Q: The target is the DNA-directed RNA polymerase alpha subunit from Nonomuraea, possibly a single domain of it.

Target sequence: MSTLAELVAATGLPASHPIRQLPSVTWHIANPLDRVGIRTLGDLADHCDDEMLRYTGFGPGRLTKLKEALATLGGGA

Starting minibinder: MSEEDAERKVAEDLRQIRALPPDQSLEELEDIEDFLEYLLRDVRRMRGPRREELIREIRRLLRMIRARIRAARRRMQ

Modelled complex:
């Protein structure tokens, strides 16, 4: 699975782009991230998978959904 | 973030789950079930004053969401 930094770069969107404005990112994905200060694509790009999986309510399923949302936006298969 | 702040944020998520519209897709219901399971895991590790209250509420919502999942699966048969 690609890193968050790689997936974010592939979107072509600015680092200031809000996570909540991404298609397919639901409130139950965005809320846990917002609570720890992860609000933009730039914020996401600064995190590895292990850091993400330590946040309250953020398990592997949500990380996978987030990565799928980014991959779809960046024109992935 | 303090455990009291984390408990408050979890409570906000649970209110949002209680307010879910009735027409949620099976995929969304399964995502919410996963979210509740990870919230339960994380709240069990907390030491805040609302811990037992939140555990009780998460378990109640899990029962409700699982019932909706079962109903949705029957409609697909």
């Amino acid at each position: 699975m690609s890193t968050l930094a790689e997936l974010v770069a592939a979107t072509g969107l600015p680092a200031s782009h809000p996570i909540r404005q991404l298609p397919s990112v639901t409130w139950h994905i965005a809320n846990p991230l917002d609570r720890v200060g992860i609000r933009t694509l730039g914020d996401l790009a600064d995190h590895c998978d292990d850091e993400m999986l330590r946040y309250t309510g953020f398990g592997p399923g949500r990380l996978t959904k987030l990565k799928e949302a980014l991959a779809t936006l960046g024109g992935g298969a | 973030m303090s455990e009291e702040d984390a408990e408050r944020k979890v409570a906000e998520d649970l209110r949002q789950i209680r307010a879910l519209p009735p027409d949620q897709s099976l995929e969304e219901l399964e995502d919410i079930e996963d979210f509740l399971e990870y919230l339960l895991r994380d709240v069990r590790r907390m030491r805040g004053p609302r811990r037992e209250e939140l555990i009780r509420e998460i378990r109640r919502l899990l029962r409700m969401i699982r019932a909706r999942i079962r109903a949705a699966r029957r409609r697909m048969q």

A: Every structure and binding effect described here is computed rather than measured.

Q: How do the predictions classify the binder variant with F to L at position 35: affinity-enhancing, affinity-reducing or neutral?

A: Strongly affinity-reducing, as modelled. F35, in the binder's second helix, nestles against target W27, H28, P32, G57 and R62. With leucine, no reliable bound arrangement emerges. The smaller side chain probably cannot cover the surface that the flat ring spans. The starting design remains the running best.

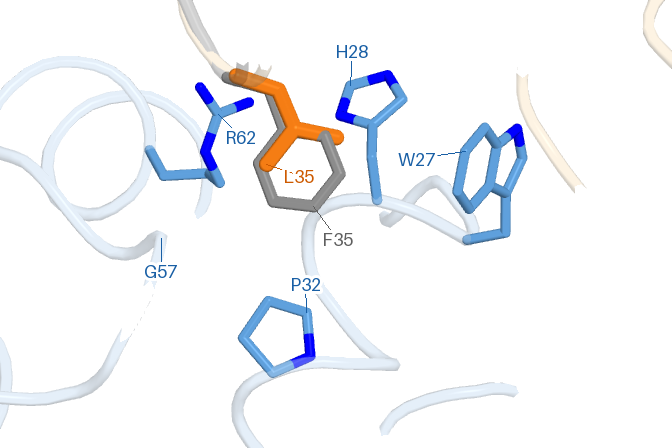
F to L at position 35, overlaid on the earlier pose, with the old side chain gray, the new one orange, and target W27, H28, P32, G57 and R62 blue. These views use one predicted model apiece and draw its polar contacts as dashes; some don't hold up in repeat predictions, and the text doesn't count them.

Q: Is E to D at position 12 predicted to strengthen or weaken binding?

A: Predicted to weaken it greatly, so it is dropped. E12, in the binder's first helix, only grazes target R35, yet the shorter aspartate leaves the complex uncertain. So light a contact does not explain the loss.

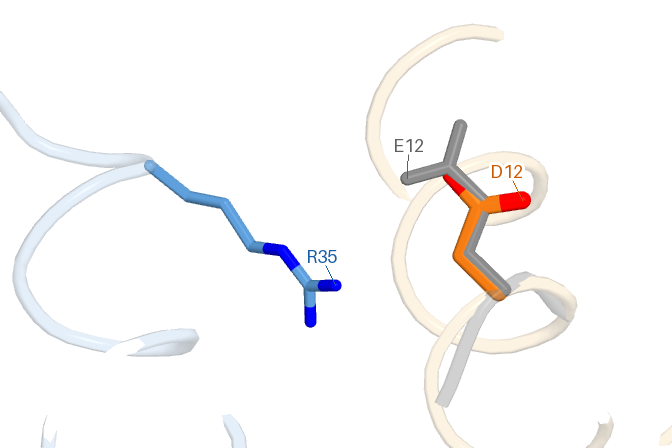
E to D at position 12, overlaid on the earlier pose beside target R35.

Q: Indicate whether Q to F at position 16, with D to E at position 34, raises, lowers or preserves predicted binding.

A: The pair lowers it sharply, and neither is kept. Binder Q16 rests against target W27, and binder D34 forms a salt bridge with target R62. The variant has no dependable placement, and either mutation could be responsible.

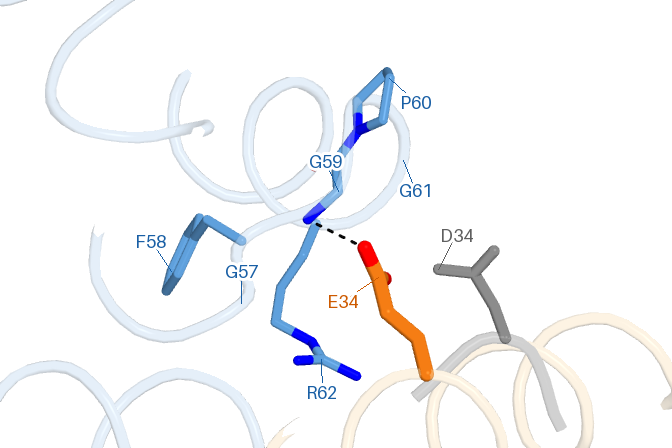
D to E at position 34, with target G57 through R62.

Q: Does K to F at position 9, with R to E at position 59, weaken binding?

A: No, the pair is predicted to strengthen it and gives the new running best. Like the lysine, binder F9 lies against target R35 and shares a backbone hydrogen bond with it. A ring may suit arginine better than another positive charge does. Binder position 59, in the third helix, has no lasting contact either way, and binder L39 loses its contact with target G57. Neither mutation can be credited alone.

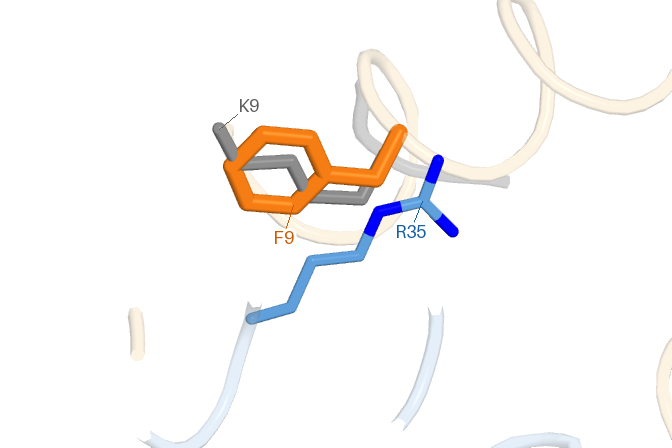
K to F at position 9, beside target R35.

Q: Classify F to I at position 9 by its predicted effect on affinity.

A: Strongly affinity-reducing, so F9 stays. The ring rests on target R35, whereas the isoleucine variant cannot be placed reliably. Hydrophobicity alone seems insufficient here.

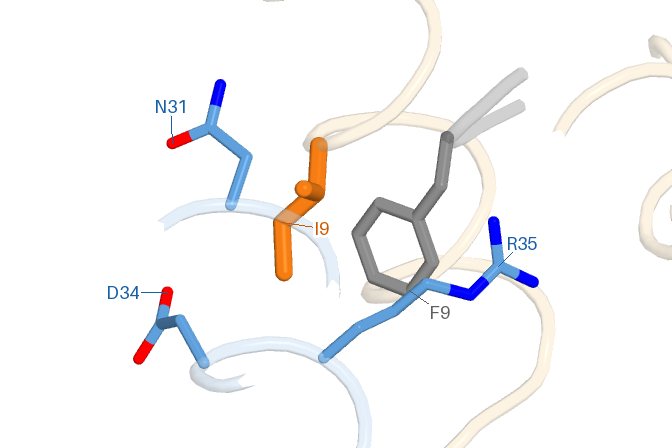
F to I at position 9, with target N31, D34 and R35.

Q: Is D to E at position 42 expected to strengthen or weaken binding?

A: Expected to weaken it substantially, so D42 stays. From the binder's second helix, it touches target T56 and hydrogen-bonds to the backbone of target G57. Glutamate yields no convincing complex, perhaps because its extra carbon carries the acid past that backbone.

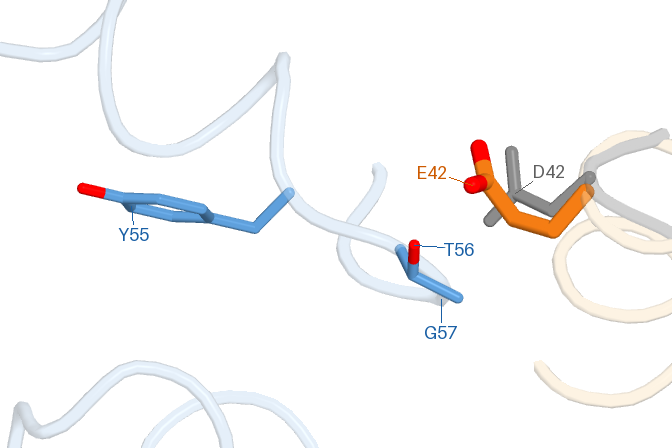
D to E at position 42, overlaid on the earlier pose near target Y55, T56 and G57.

Q: Does D to E at position 34, alone, raise, lower or preserve binding?

A: It lowers predicted binding sharply and is discarded. Binder E34 keeps the salt bridge to target R62 and adds contact with target G61, but lacks the backbone hydrogen bond that aspartate shares with R62. With charge unchanged, reach probably matters.

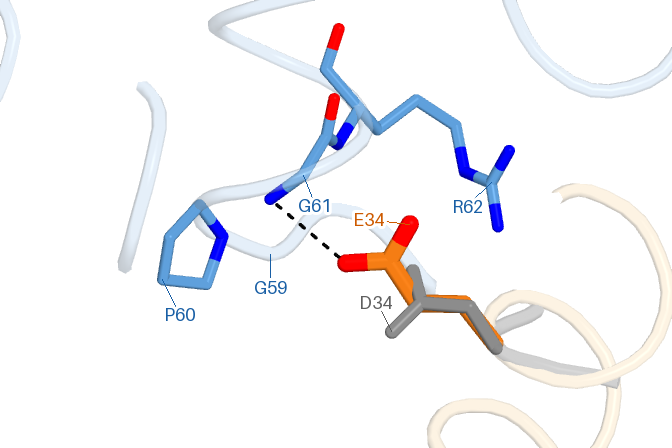
D to E at position 34, with target G59, P60, G61 and R62.

Q: Does F to Y at position 35, with Y to F at position 38, weaken binding?

A: Yes, the predicted loss is large, and both are dropped. Binder F35 meets target W27, H28, G57 and R62, while binder Y38 lies along target G57, G59 and P60. Moving the hydroxyl from one ring to the other leaves the docking uncertain. Crowding at position 35 is plausible, but the effects cannot be separated.

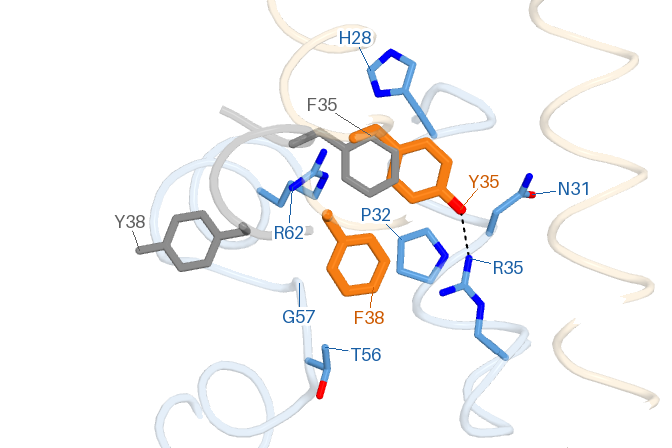
F to Y at position 35 and Y to F at position 38, with target residues including H28, P32, G57 and R62.

Q: Is F to Q at position 9 affinity-enhancing, affinity-reducing or neutral?

A: Strongly affinity-reducing in the prediction, so it is set aside. Glutamine retains both the packing and the backbone hydrogen bond with target R35. Binder L39 regains target G57, while binder D13 loses contact with target W27. These shifts do not clearly account for such a drop.

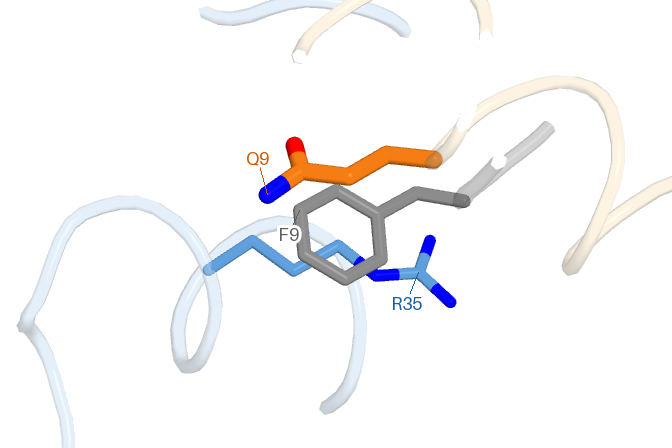
F to Q at position 9, beside target R35.

Q: Is F to I at position 9, with D to R at position 34, predicted to strengthen or weaken binding?

A: Predicted to weaken it greatly, so neither stays. Binder F9 and D34 engage target R35 and R62 respectively, and no trustworthy complex appears without them. The new arginine may repel R62, but isoleucine alone already causes a large loss.

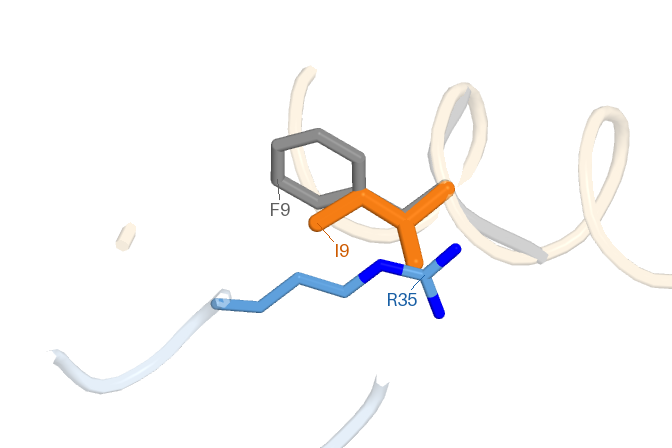
F to I at position 9, overlaid on the earlier pose beside target R35.

Q: Indicate whether Q to E at position 24 raises, lowers or preserves binding.

A: It raises predicted binding and joins the running best. This binder loop position has no persistent target contact before or after. Elsewhere, binder I32 now settles against target W27 and H28. The benefit may be indirect, through overall charge or a shift in seating.

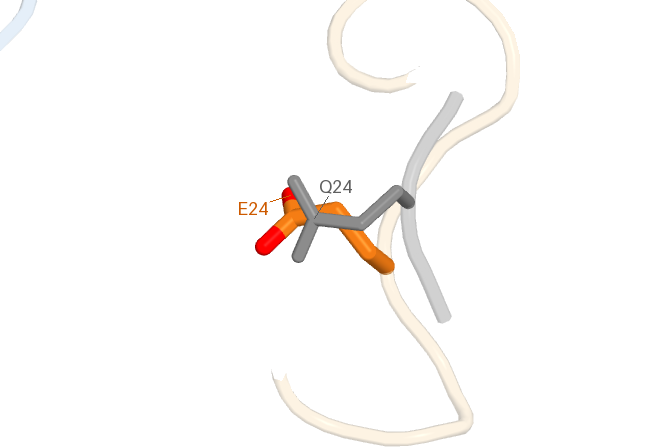
Q to E at position 24, with no target residue near enough to draw.

Q: On this new background, does D to E at position 34 weaken binding?

A: Yes, the computed loss is again large, and binder D34 stays. Both acids form a salt bridge with target R62, so the contacts leave the difference unexplained.

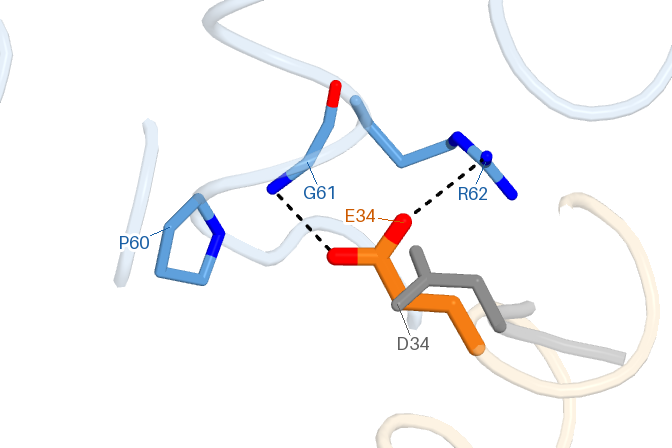
D to E at position 34, with target P60, G61 and R62.

Q: Classify the expected affinity effect of D to S at position 31.

A: Affinity-reducing, so it is not kept. D31, in the binder's second helix, touches target H28, shares a backbone hydrogen bond with target R62 and forms a salt bridge with target K65. Short, neutral serine only brushes H28 and K65. Binder F35 gains contact with R62, apparently too little compensation.

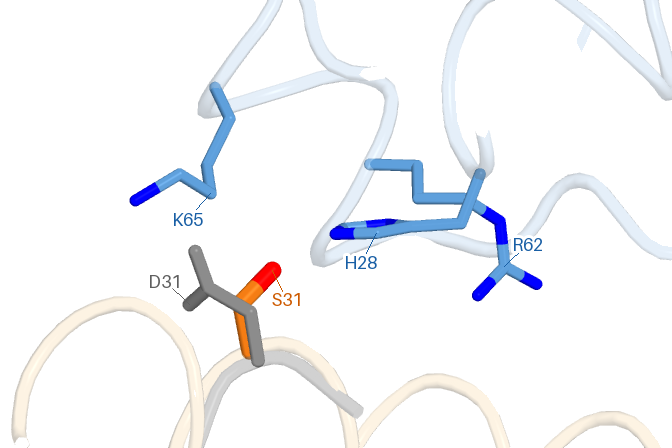
D to S at position 31, with target H28, R62 and K65.

Q: Is F to W at position 9 predicted to strengthen or weaken binding?

A: Predicted to weaken it, so F9 remains. Tryptophan still leans on target R35 but loses the backbone hydrogen bond, while binder D13 gains a hydrogen bond to target N31. The bulkier ring may fit less well.

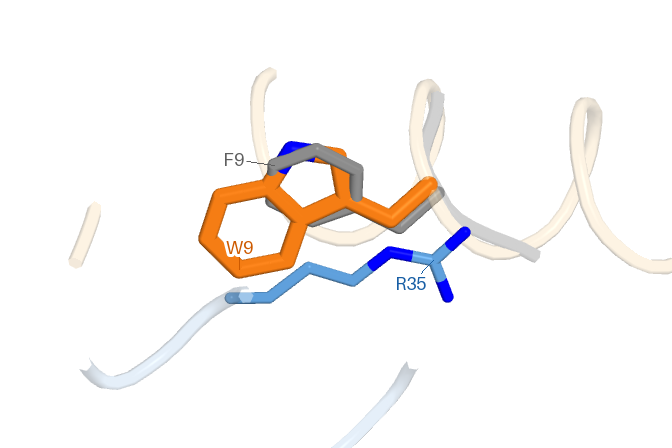
F to W at position 9, beside target R35.

Q: Does E to D at position 27, with D to P at position 31, raise, lower or preserve binding?

A: The pair lowers predicted binding greatly and is dropped. Binder E27 only skims target K65, whereas binder D31 engages target H28, R62 and K65. The variant's placement is unresolved. Proline removes a charge and may distort the second helix, though its effect is not isolated.

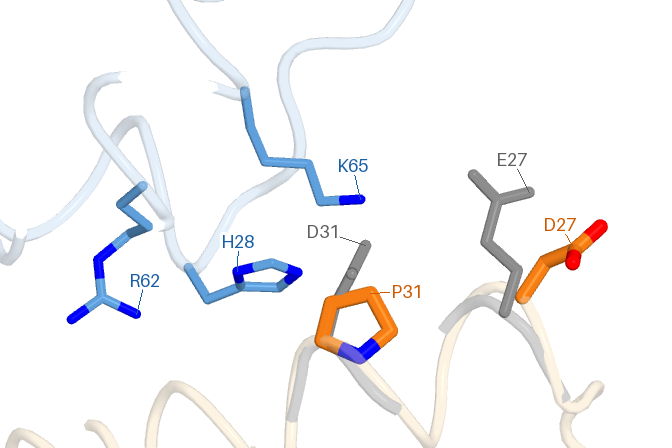
E to D at position 27 and D to P at position 31, with target H28, R62 and K65.

Q: Does A to Y at position 6 weaken binding?

A: Yes, it is predicted to, so alanine stays. A6, in the binder's first helix, has no stable contact, while tyrosine reaches target T56. However, binder D31 loses its backbone hydrogen bond with target R62, binder D34 its salt bridge to R62, and binder F35 its contact with target G57. The added bulk may unseat the second helix.

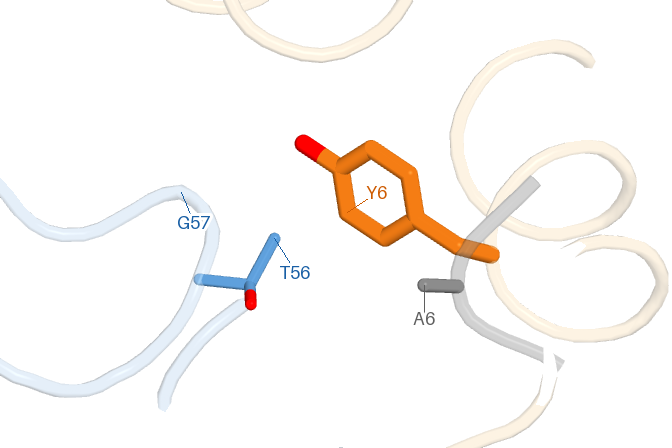
A to Y at position 6, with target T56 and G57.

Q: Classify Y to D at position 38 as affinity-enhancing, affinity-reducing or neutral.

A: Strongly affinity-enhancing, as modelled, and this variant becomes the running best. Binder Y38 lies across the target loop from G57 to P60. Aspartate instead hydrogen-bonds to the backbone of target G59 and forms a salt bridge with target R62, which binder F35 now also touches. A glycine-rich loop beside an arginine offers accessible backbone and positive charge, which probably suit a short acid better than a ring.

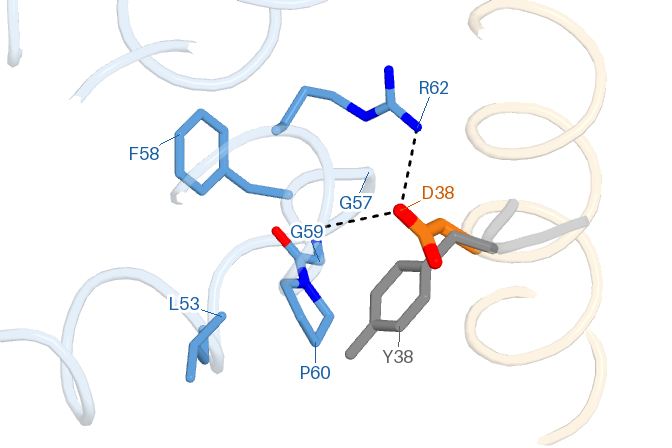
Y to D at position 38, with target L53, G57, F58, G59, P60 and R62.

Q: Is F to E at position 9 expected to strengthen or weaken binding?

A: Expected to weaken it, so F9 is retained. Glutamate keeps the packing and backbone hydrogen bond with target R35 and adds a salt bridge, while binder D31 loses its packing against target K65. An exposed charge pair may be worth less here than phenylalanine's flat face.

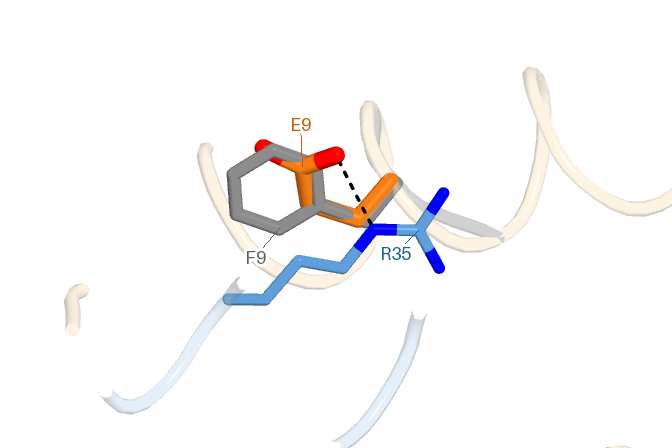
F to E at position 9, beside target R35.

Q: Which design is best overall?

A: The one combining K to F at position 9, Q to E at position 24, Y to D at position 38 and R to E at position 59. It is predicted to bind far better than the start, with a confidently modelled interface.

Final sequence: MSEEDAERFVAEDLRQIRALPPDESLEELEDIEDFLEDLLRDVRRMRGPRREELIREIERLLRMIRARIRAARRRMQ

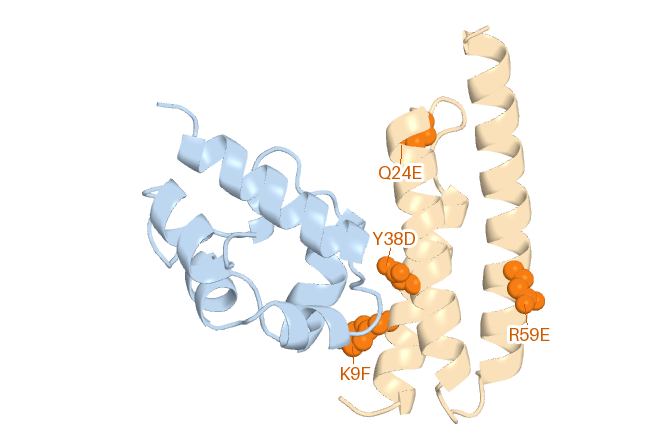
The whole final complex, with the target pale blue, the binder pale orange and side chains that differ from the start as orange spheres.

Q: What does this target want from a binder?

A: The predictions favor a hydrophobic center bordered by acids. Binder F35 and I32 cover target W27 and H28, with binder D13, Q16 and I17 also against W27 and binder E28 hydrogen-bonded to H28. Around them, binder E12 and D13 pair with target R35, binder E27 and D31 with target K65, and binder D34 and D38 with target R62. Binder D38 and D42 also grip the backbone of the target's glycine-rich loop.

Among the binder side chains tried, the predictions favor phenylalanine at 9 and 35, aspartate at 31, 34, 38 and 42, and glutamate at 12 and, away from the interface, 24. They argue against exchanging aspartate and glutamate at 12, 34 or 42, shrinking F35 to leucine, or putting a bulky ring at 6. An added contact, even a salt bridge, need not improve predicted binding.